The target is a phosphopantetheine-binding protein from an unclassified Streptomyces, possibly a single domain of it.

Target sequence: MTNAIDRTTALEAIRVALADRPHLAHLGELSPEVGLGEAGMDSLDLIIVFSHFEEKWEIEFDNEEVDPLGFDSLADLADALAARVSGAGSTA

Starting nanobody, numbered sequentially along the chain: QVQLVESGGGLVQPGRSLRLSCAASGYPVSLLNMAWYRQAPGKQRELVASIRRTGRIKYADSVKGRFTISRDNGKNTVYLQMNSLKPEDTAVYYCNVMFGPYWGQGTQVTVSS

The two are predicted to dock like this:
């Protein structure tokens, strides 16, 4: 089993993490280039995404990694998460 | 939004025990990383214990072996069991959703020698 993931997989995992958030039901229909605020994500939504990734890929994030101002878009968030997941388990 | 309400603080003699509760609403604690912090007068707020969504638990060195963090997902509540209390444990204890601005109002613990 490979632990490397790409943007597409990370975007789907973000959607899954937020599937029970009613205000984000439209998330899968948005361009990944939209900003997090434009998508309707708040501080709790971001925390939920990071906690989901911690459980799913058995990693732990630092406080500085969970900064909503550190991501320009859903794509940027997905790329950062994918890189973190891939770095944690990339050893063959 | 998440609301957190701490309870269970009080005035106790050294060597006694207290159990703090953090009742959460707005989101399941089983899906969040939760922590207890404390702040003594004139000091910085410090991490006491944390429990991650995965169930991994960490403690500050000053409380290891005396304090136990736990959660009851059915009651959406996080606990801090504090045994063998010392005067230096005197502080306001806060529950927090880690990485976020969600804090309870705090509950005072006073250990009087």
């Amino acid at each position: 089993m490979t632990n490397a993931i790409d943007r597409t997989t990370a975007l789907e995992a973000i959607r899954v993490a937020l599937a029970d958030r009613p205000h984000l039901a439209h998330l899968g229909e948005l361009s990944p280039e939209v900003g997090l605020g434009e998508a309707g994500m708040d501080s709790l939504d971001l925390i939920i995404v990071f906690s989901h990734f911690e459980e799913k890929w058995e990693i732990e994030f630092d406080n500085e990694e969970v900064d909503p101002l550190g991501f320009d878009s859903l794509a940027d968030l997905a790329d950062a998460l994918a890189a973190r997941v891939s770095g944690a388990g990339s050893t063959a | 939004q998440v609301q957190l309400v701490e309870s269970g603080g009080g005035l106790v003699q050294p060597g006694r025990s207290l159990r703090l509760s953090c009742a959460a609403s707005g989101y399941p604690v089983s899906l969040l990383n939760m922590a207890w912090y404390r702040q003594a007068p004139g000091k910085q707020r410090e991490l006491v214990a944390s429990i991650r969504r995965t169930g991994r638990i960490k403690y500050a060195d000053s409380v290891k072996g005396r304090f136990t963090i736990s959660r009851d997902n059915g009651k959406n509540t996080v606990y801090l069991q504090m045994n063998s209390l010392k005067p230096e444990d005197t502080a306001v204890y806060y529950c927090n959703v880690m990485f976020g601005p969600y804090w309870g109002q705090g509950t005072q613990v006073t250990v009087s020698s």

Nothing here is measured in a lab: every structure is a computer prediction, and each effect is judged from how the predicted interface scores.

The first mutant is G100→T, in the binder's CDR3, and it ranks far lower than the starting design, which serves as the reference. The glycine only grazes I47 on a target helix, and with threonine the nanobody has no reliable placement. Glycine takes up little room and allows backbone angles that other residues resist, so the loop may need either property here.

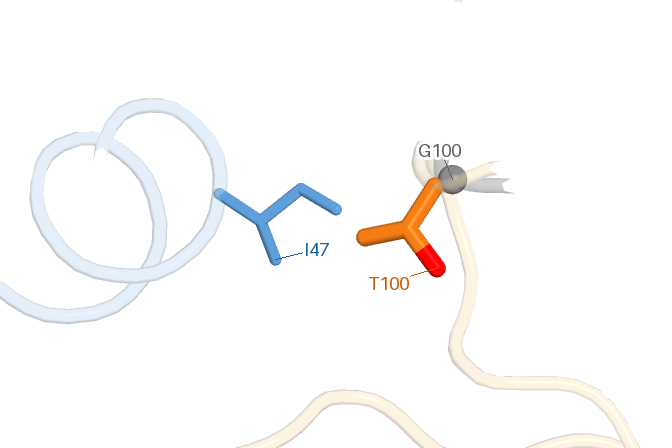
G100→T laid onto the reference pose near target I47, with the old residue in gray, the new one in orange and the target's residues in blue. The close-ups each come from a single predicted structure, whose polar contacts are dashed; a bond that most other predictions lack is treated as absent in the text.

With V97→D, also in CDR3, the modelled interaction gets much weaker. The binder's valine rests against target I47, while the aspartate mutant cannot be docked with confidence. A carboxylate is costly to bury beside a hydrocarbon side chain, which is a likely cause.

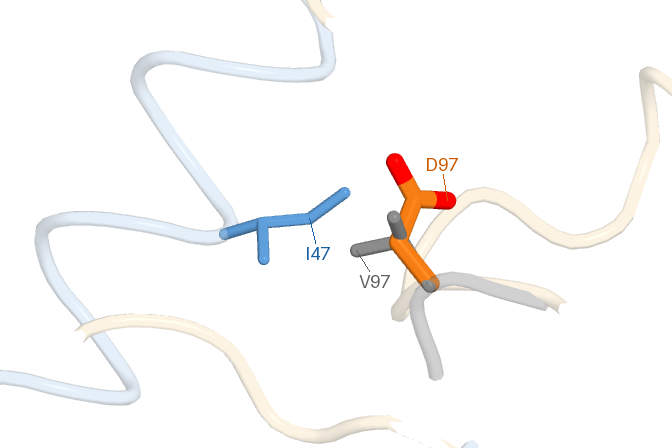
V97→D laid onto the reference pose, with target I47.

G100→L is far inferior by the score. Leucine might seem a natural partner for target I47, but the glycine's faint contact gives way to an uncertain pose. Since a polar and a nonpolar side chain both fare badly, the problem is probably space or loop shape.

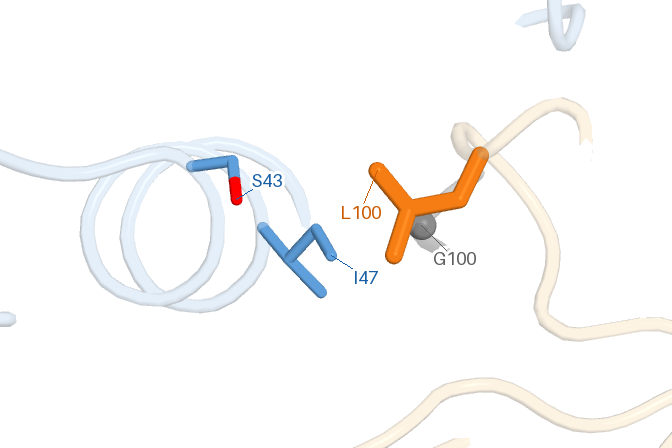
G100→L with target S43 and I47.

R52→F, in CDR2, ranks far below the reference. The binder's arginine forms salt bridges with target E54 and E60, lies against E60, and hydrogen-bonds to the backbone of F61. Phenylalanine keeps the bulk but has neither the charge nor the side-chain donors, and no dependable complex emerges.

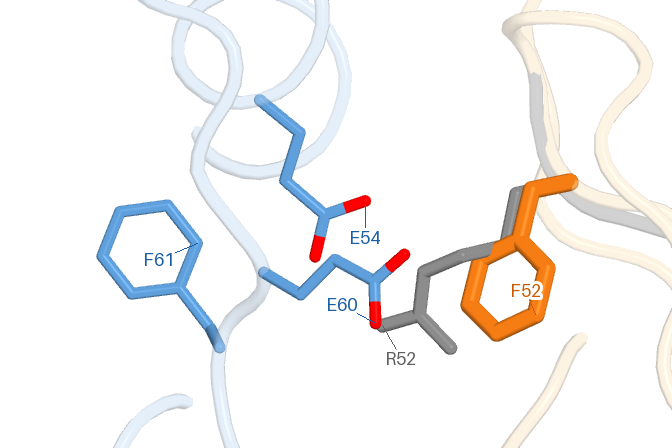
R52→F laid onto the reference pose, with target E54, E60 and F61.

The CDR1 replacement L32→R weakens the modelled interaction greatly. The leucine only brushes target L44 and I47, so the loss of a trustworthy pose is hard to explain from contacts alone. A long, charged side chain may be unwelcome beside that hydrophobic patch, or the leucine may support the binder's own loop.

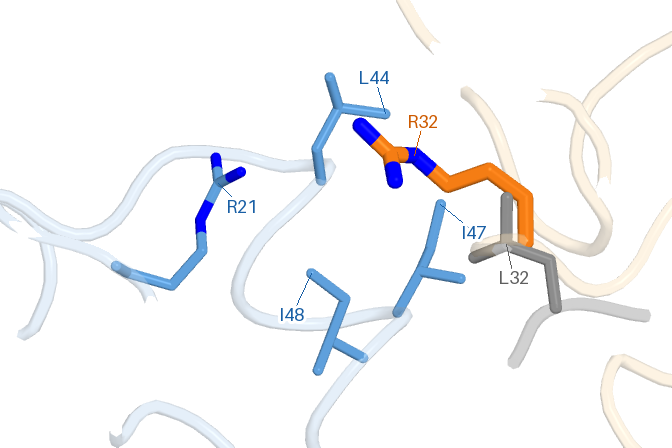
L32→R with target R21, L44, I47 and I48.

Y102→L, at the end of CDR3, is inferior by the score. Tyrosine covers target L44 and I47 and hydrogen-bonds to the L44 backbone, whereas leucine hardly reaches either residue. Hydrogen bonds also disappear elsewhere, from binder L31 and R53 to target S51 and from binder R52 to the F61 backbone. The smaller side chain appears to seat the whole nanobody less well.

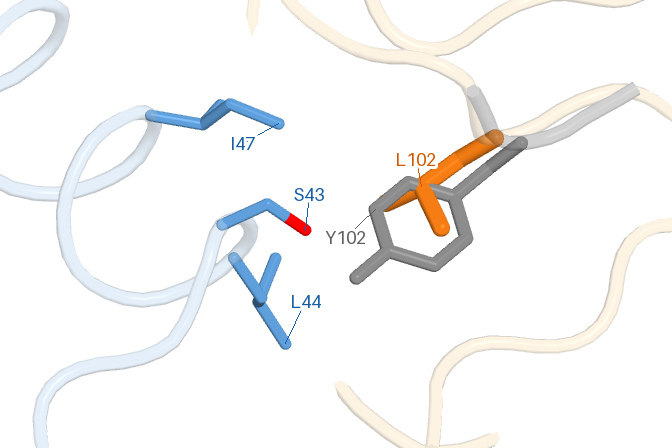
Y102→L with target S43, L44 and I47.

The CDR1 double mutant L31→E + N33→S ranks higher and becomes the reference. Locally it gives contacts up: the backbone hydrogen bond from binder position 31 to target S51 goes, leaving the glutamate without a stable partner, and serine only skims target S51 and E54 where asparagine hydrogen-bonded to E54. Binder R52 also loses its salt bridge to E60, and R53 its hydrogen bond to S51. In exchange, CDR3 engages target N63, through a hydrogen bond from N96 and a close contact from M98. A small shift toward N63 may account for the gain, though neither replacement can be credited separately.

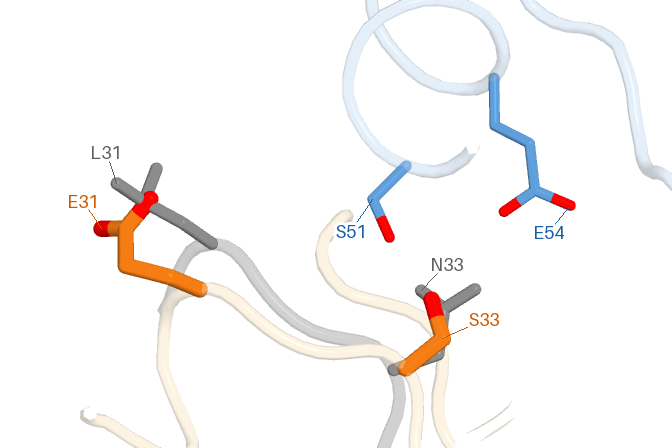
L31→E + N33→S with target S51 and E54.

For M98→I + G100→I, the modelled interaction is much weaker. The methionine's new contact with target N63 and the glycine's light touch on I47 give way to a poorly defined complex. Two β-branched residues could stiffen or crowd CDR3. The result fits the earlier replacements of G100 and says little about position 98 alone.

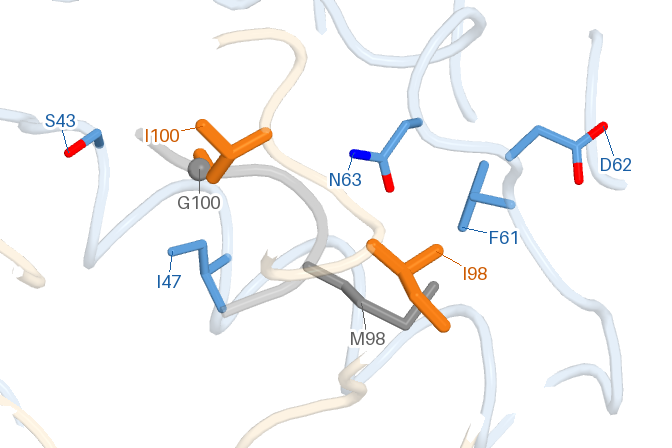
M98→I + G100→I with target S43, I47, F61, D62 and N63.

R56→Y + P101→L, spanning CDR2 and CDR3, ranks lower. Tyrosine still lies against target E60 but cannot form the arginine's salt bridge. Where proline sat against target S43, leucine makes a backbone hydrogen bond to it and reaches P68 and L69. Binder R53 gains contact with E55, but binder V2, Y27 and R52 lose their close contacts with target L44, I48 and E60, respectively. The new contacts apparently do not repay the losses, and the cost cannot be divided between the replacements.

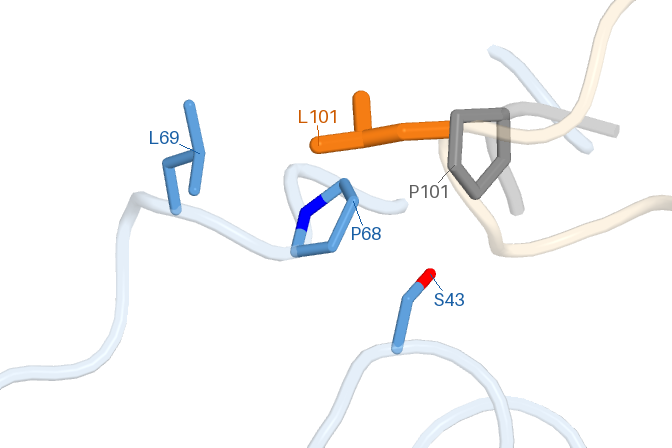
P101→L with target S43, P68 and L69.

Y102→H leaves the design far inferior by the score. In the current reference, the tyrosine lies across target S43, L44 and I47. Histidine keeps S43 and adds a hydrogen bond to it, but lets go of both hydrophobic residues. Together with the leucine result, this suggests that covering the nonpolar patch matters more than an extra polar bond.

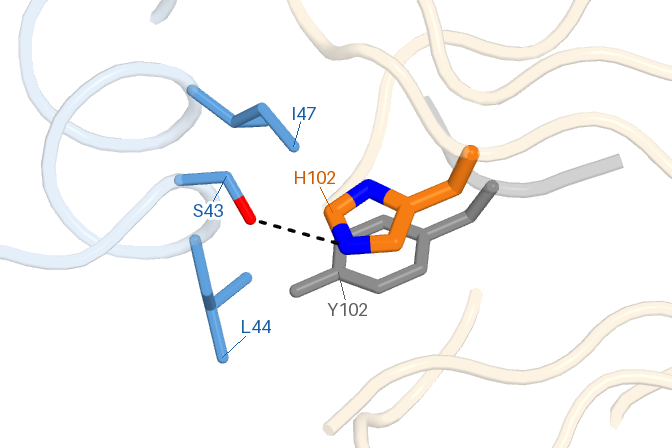
Y102→H with target S43, L44 and I47.

Y27→K + G100→L ranks much lower. Binder Y27, in CDR1, leans on target L44 and I48, and G100 just meets I47, but the mutant has no convincing docked position. Lysine is a poor chemical match for that greasy surface. However, G100→L was very damaging by itself in the starting design, so the lysine's share is unknown.

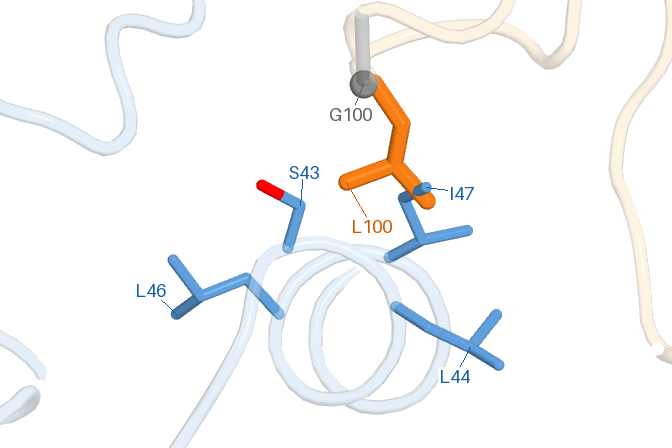
G100→L laid onto the reference pose, with target S43, L44, L46 and I47.

Under Y27→R + L32→P, the modelled interaction again gets far weaker. Neither new CDR1 residue holds a consistent contact, so the tyrosine's hold on target L44 and I48 and the leucine's slight contact with L44 and I47 are gone. Binder V29 moves against I48, while V2 leaves L44. The added charge, a backbone altered by proline, or both may pull CDR1 off the hydrophobic patch.

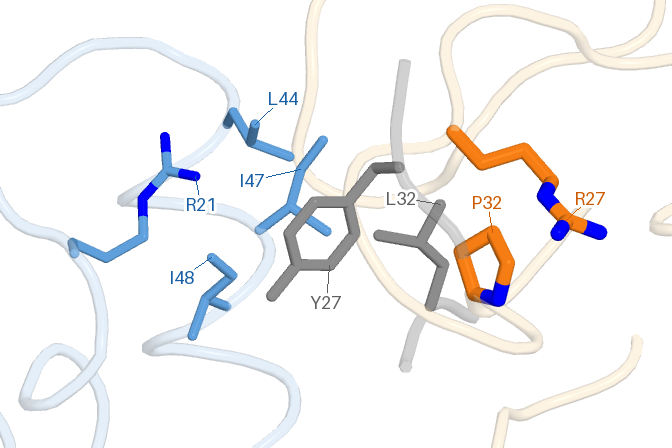
Y27→R + L32→P with target R21, L44, I47 and I48.

T54→N, in CDR2, is superior by the score and is carried forward into a new reference. Both threonine and asparagine sit against target E55, and the only other change is that binder R52 no longer lies against E60. The contacts do not explain the improvement. Asparagine is common in tight turns and may simply suit this loop's shape.

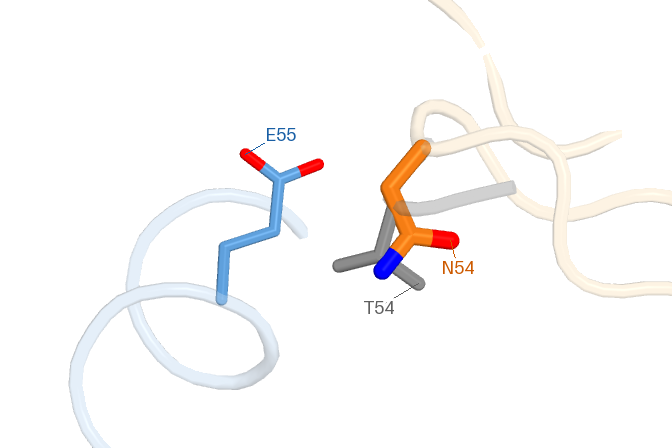
T54→N with target E55.

The CDR2 pair R53→E + K58→S ranks far lower. In the reference, binder R53 rests on target S51 and forms a salt bridge with E55, while K58 pairs with E60. The mutant removes both positive charges, adds a negative one on the side facing these glutamates, and cannot be placed reliably. Lost charge complementarity is the likely reason, although the two replacements are not separated.

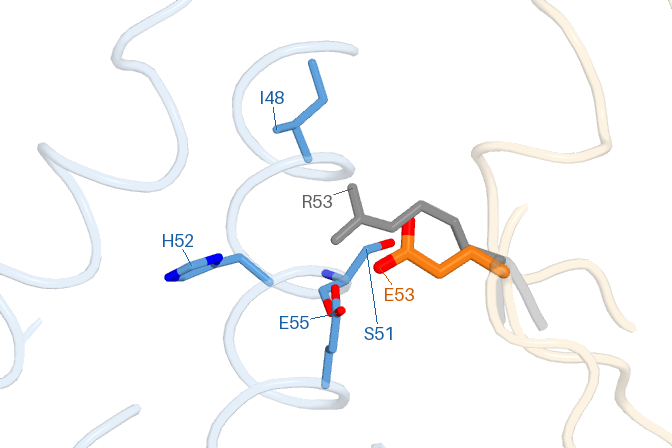
R53→E with target I48, S51, H52 and E55.

With N54→G, the modelled interaction gets weaker. Glycine scarcely reaches target E55, which the binder's asparagine contacts closely. Binder R52 and K58 settle against target E60, and R56 gains a hydrogen bond to the I59 backbone, yet these do not compensate. A side chain against E55 seems useful, though that does not explain why asparagine outranks threonine.

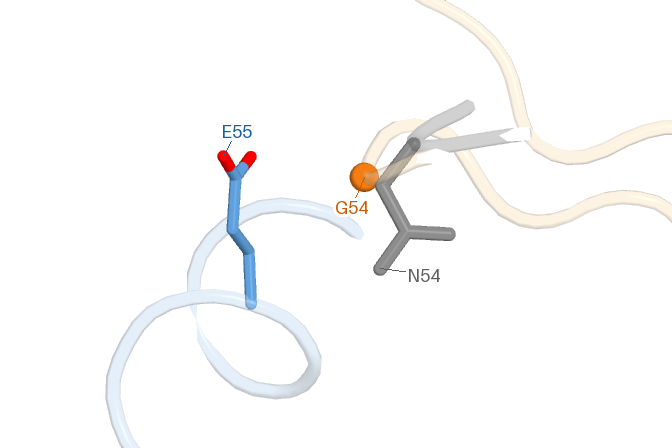
N54→G with target E55.

R52→G is greatly inferior by the score. The arginine lies along target E54, forms a salt bridge with it and hydrogen-bonds to the F61 backbone, while glycine keeps no lasting contact. Binder K58 loses its salt bridge to E60 too. Binder S33 picks up a hydrogen bond to E54 and R53 moves against E55, without rescuing the design. Both a bulky ring and an empty site fare badly here, which points to the arginine's charge and hydrogen-bond donors.

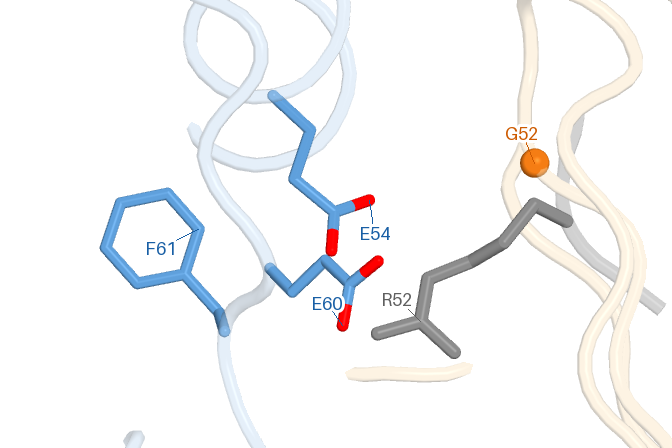
R52→G with target E54, E60 and F61.

Y102→F ranks about level with the reference, which keeps its tyrosine. Both rings lie against target S43 and I47, so the hydroxyl seems dispensable in this background. Set beside leucine and histidine, the result suggests that the position needs a large, mostly nonpolar aromatic ring.

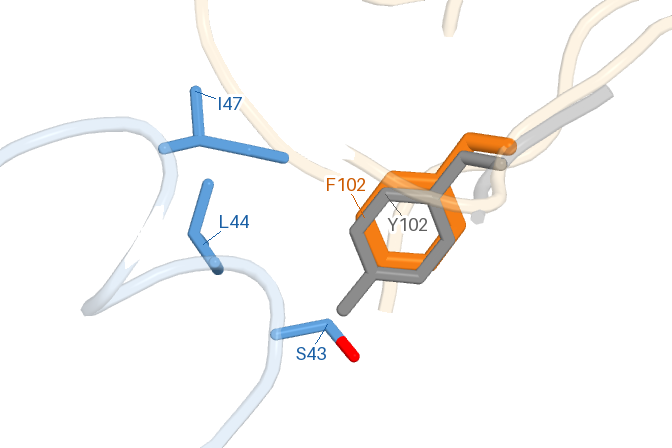
Y102→F with target S43, L44 and I47.

After R56→K, the modelled interaction is essentially unchanged, and the arginine stays. Lysine reproduces both the close contact and the salt bridge with target E60. Either long, positively charged side chain appears able to serve this glutamate on the target's loop.

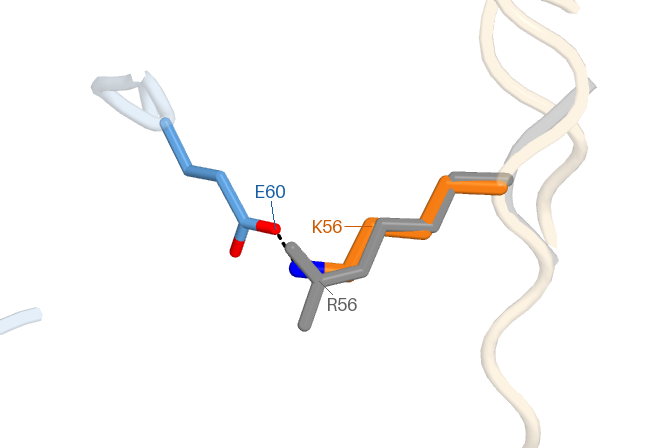
R56→K with target E60.

L32→F + G100→I ranks far lower. The binder's leucine lightly touches target L44 and I47, its glycine lightly touches I47, and enlarging both leaves the pose unresolved. Crowding near I47 is plausible. Every mutant that replaces G100 falls sharply, so the phenylalanine cannot be judged from this pair.

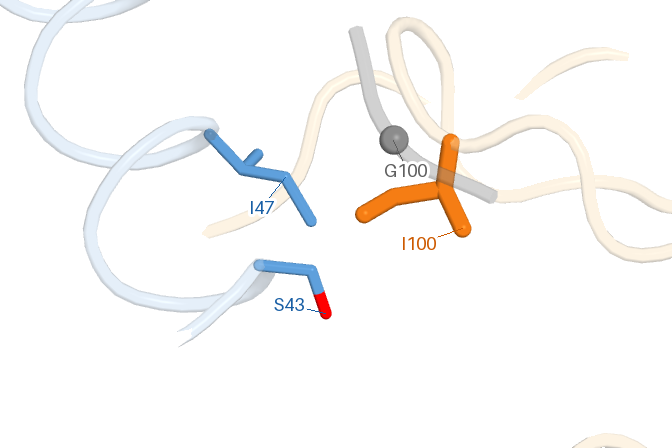
G100→I with target S43 and I47.

The best design overall carries L31→E + N33→S + T54→N. It ranks far higher than the starting design, and its predicted interface is moderately confident.

Final nanobody: QVQLVESGGGLVQPGRSLRLSCAASGYPVSELSMAWYRQAPGKQRELVASIRRNGRIKYADSVKGRFTISRDNGKNTVYLQMNSLKPEDTAVYYCNVMFGPYWGQGTQVTVSS

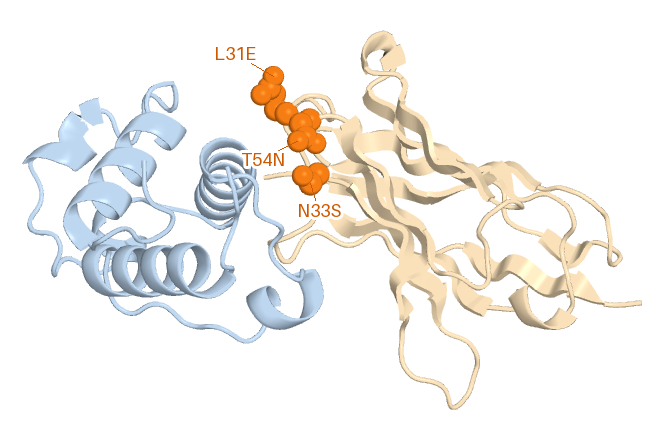
The whole final complex, with the target in pale blue, the binder in pale orange and the side chains that differ from the start as orange spheres.

The predictions favor a binder that meets the target's hydrophobic helical surface with nonpolar side chains. Binder V97 sits against I47, Y27 against L44, and P101 against S43, while position 102 covers S43 and I47 with tyrosine or phenylalanine. Binder F99, never replaced here, has the broadest reach, touching target I47, F50, E54, F61, N63 and V66. Target N63 also takes hydrogen bonds from binder N96, the F99 backbone and framework Y37, which bonds to E64 as well.

On the target's acidic side, the predictions favor positive charge in CDR2: R52 for E54 and the F61 backbone, R53 for E55, and K58 plus arginine or lysine at 56 for E60. Asparagine is the preferred residue of those tried at binder position 54, and E31 with S33 is favored as a pair. They disfavor any of the side chains tried in place of G100, charged residues at binder positions 32 and 97, leucine or histidine at 102, and the loss of R52.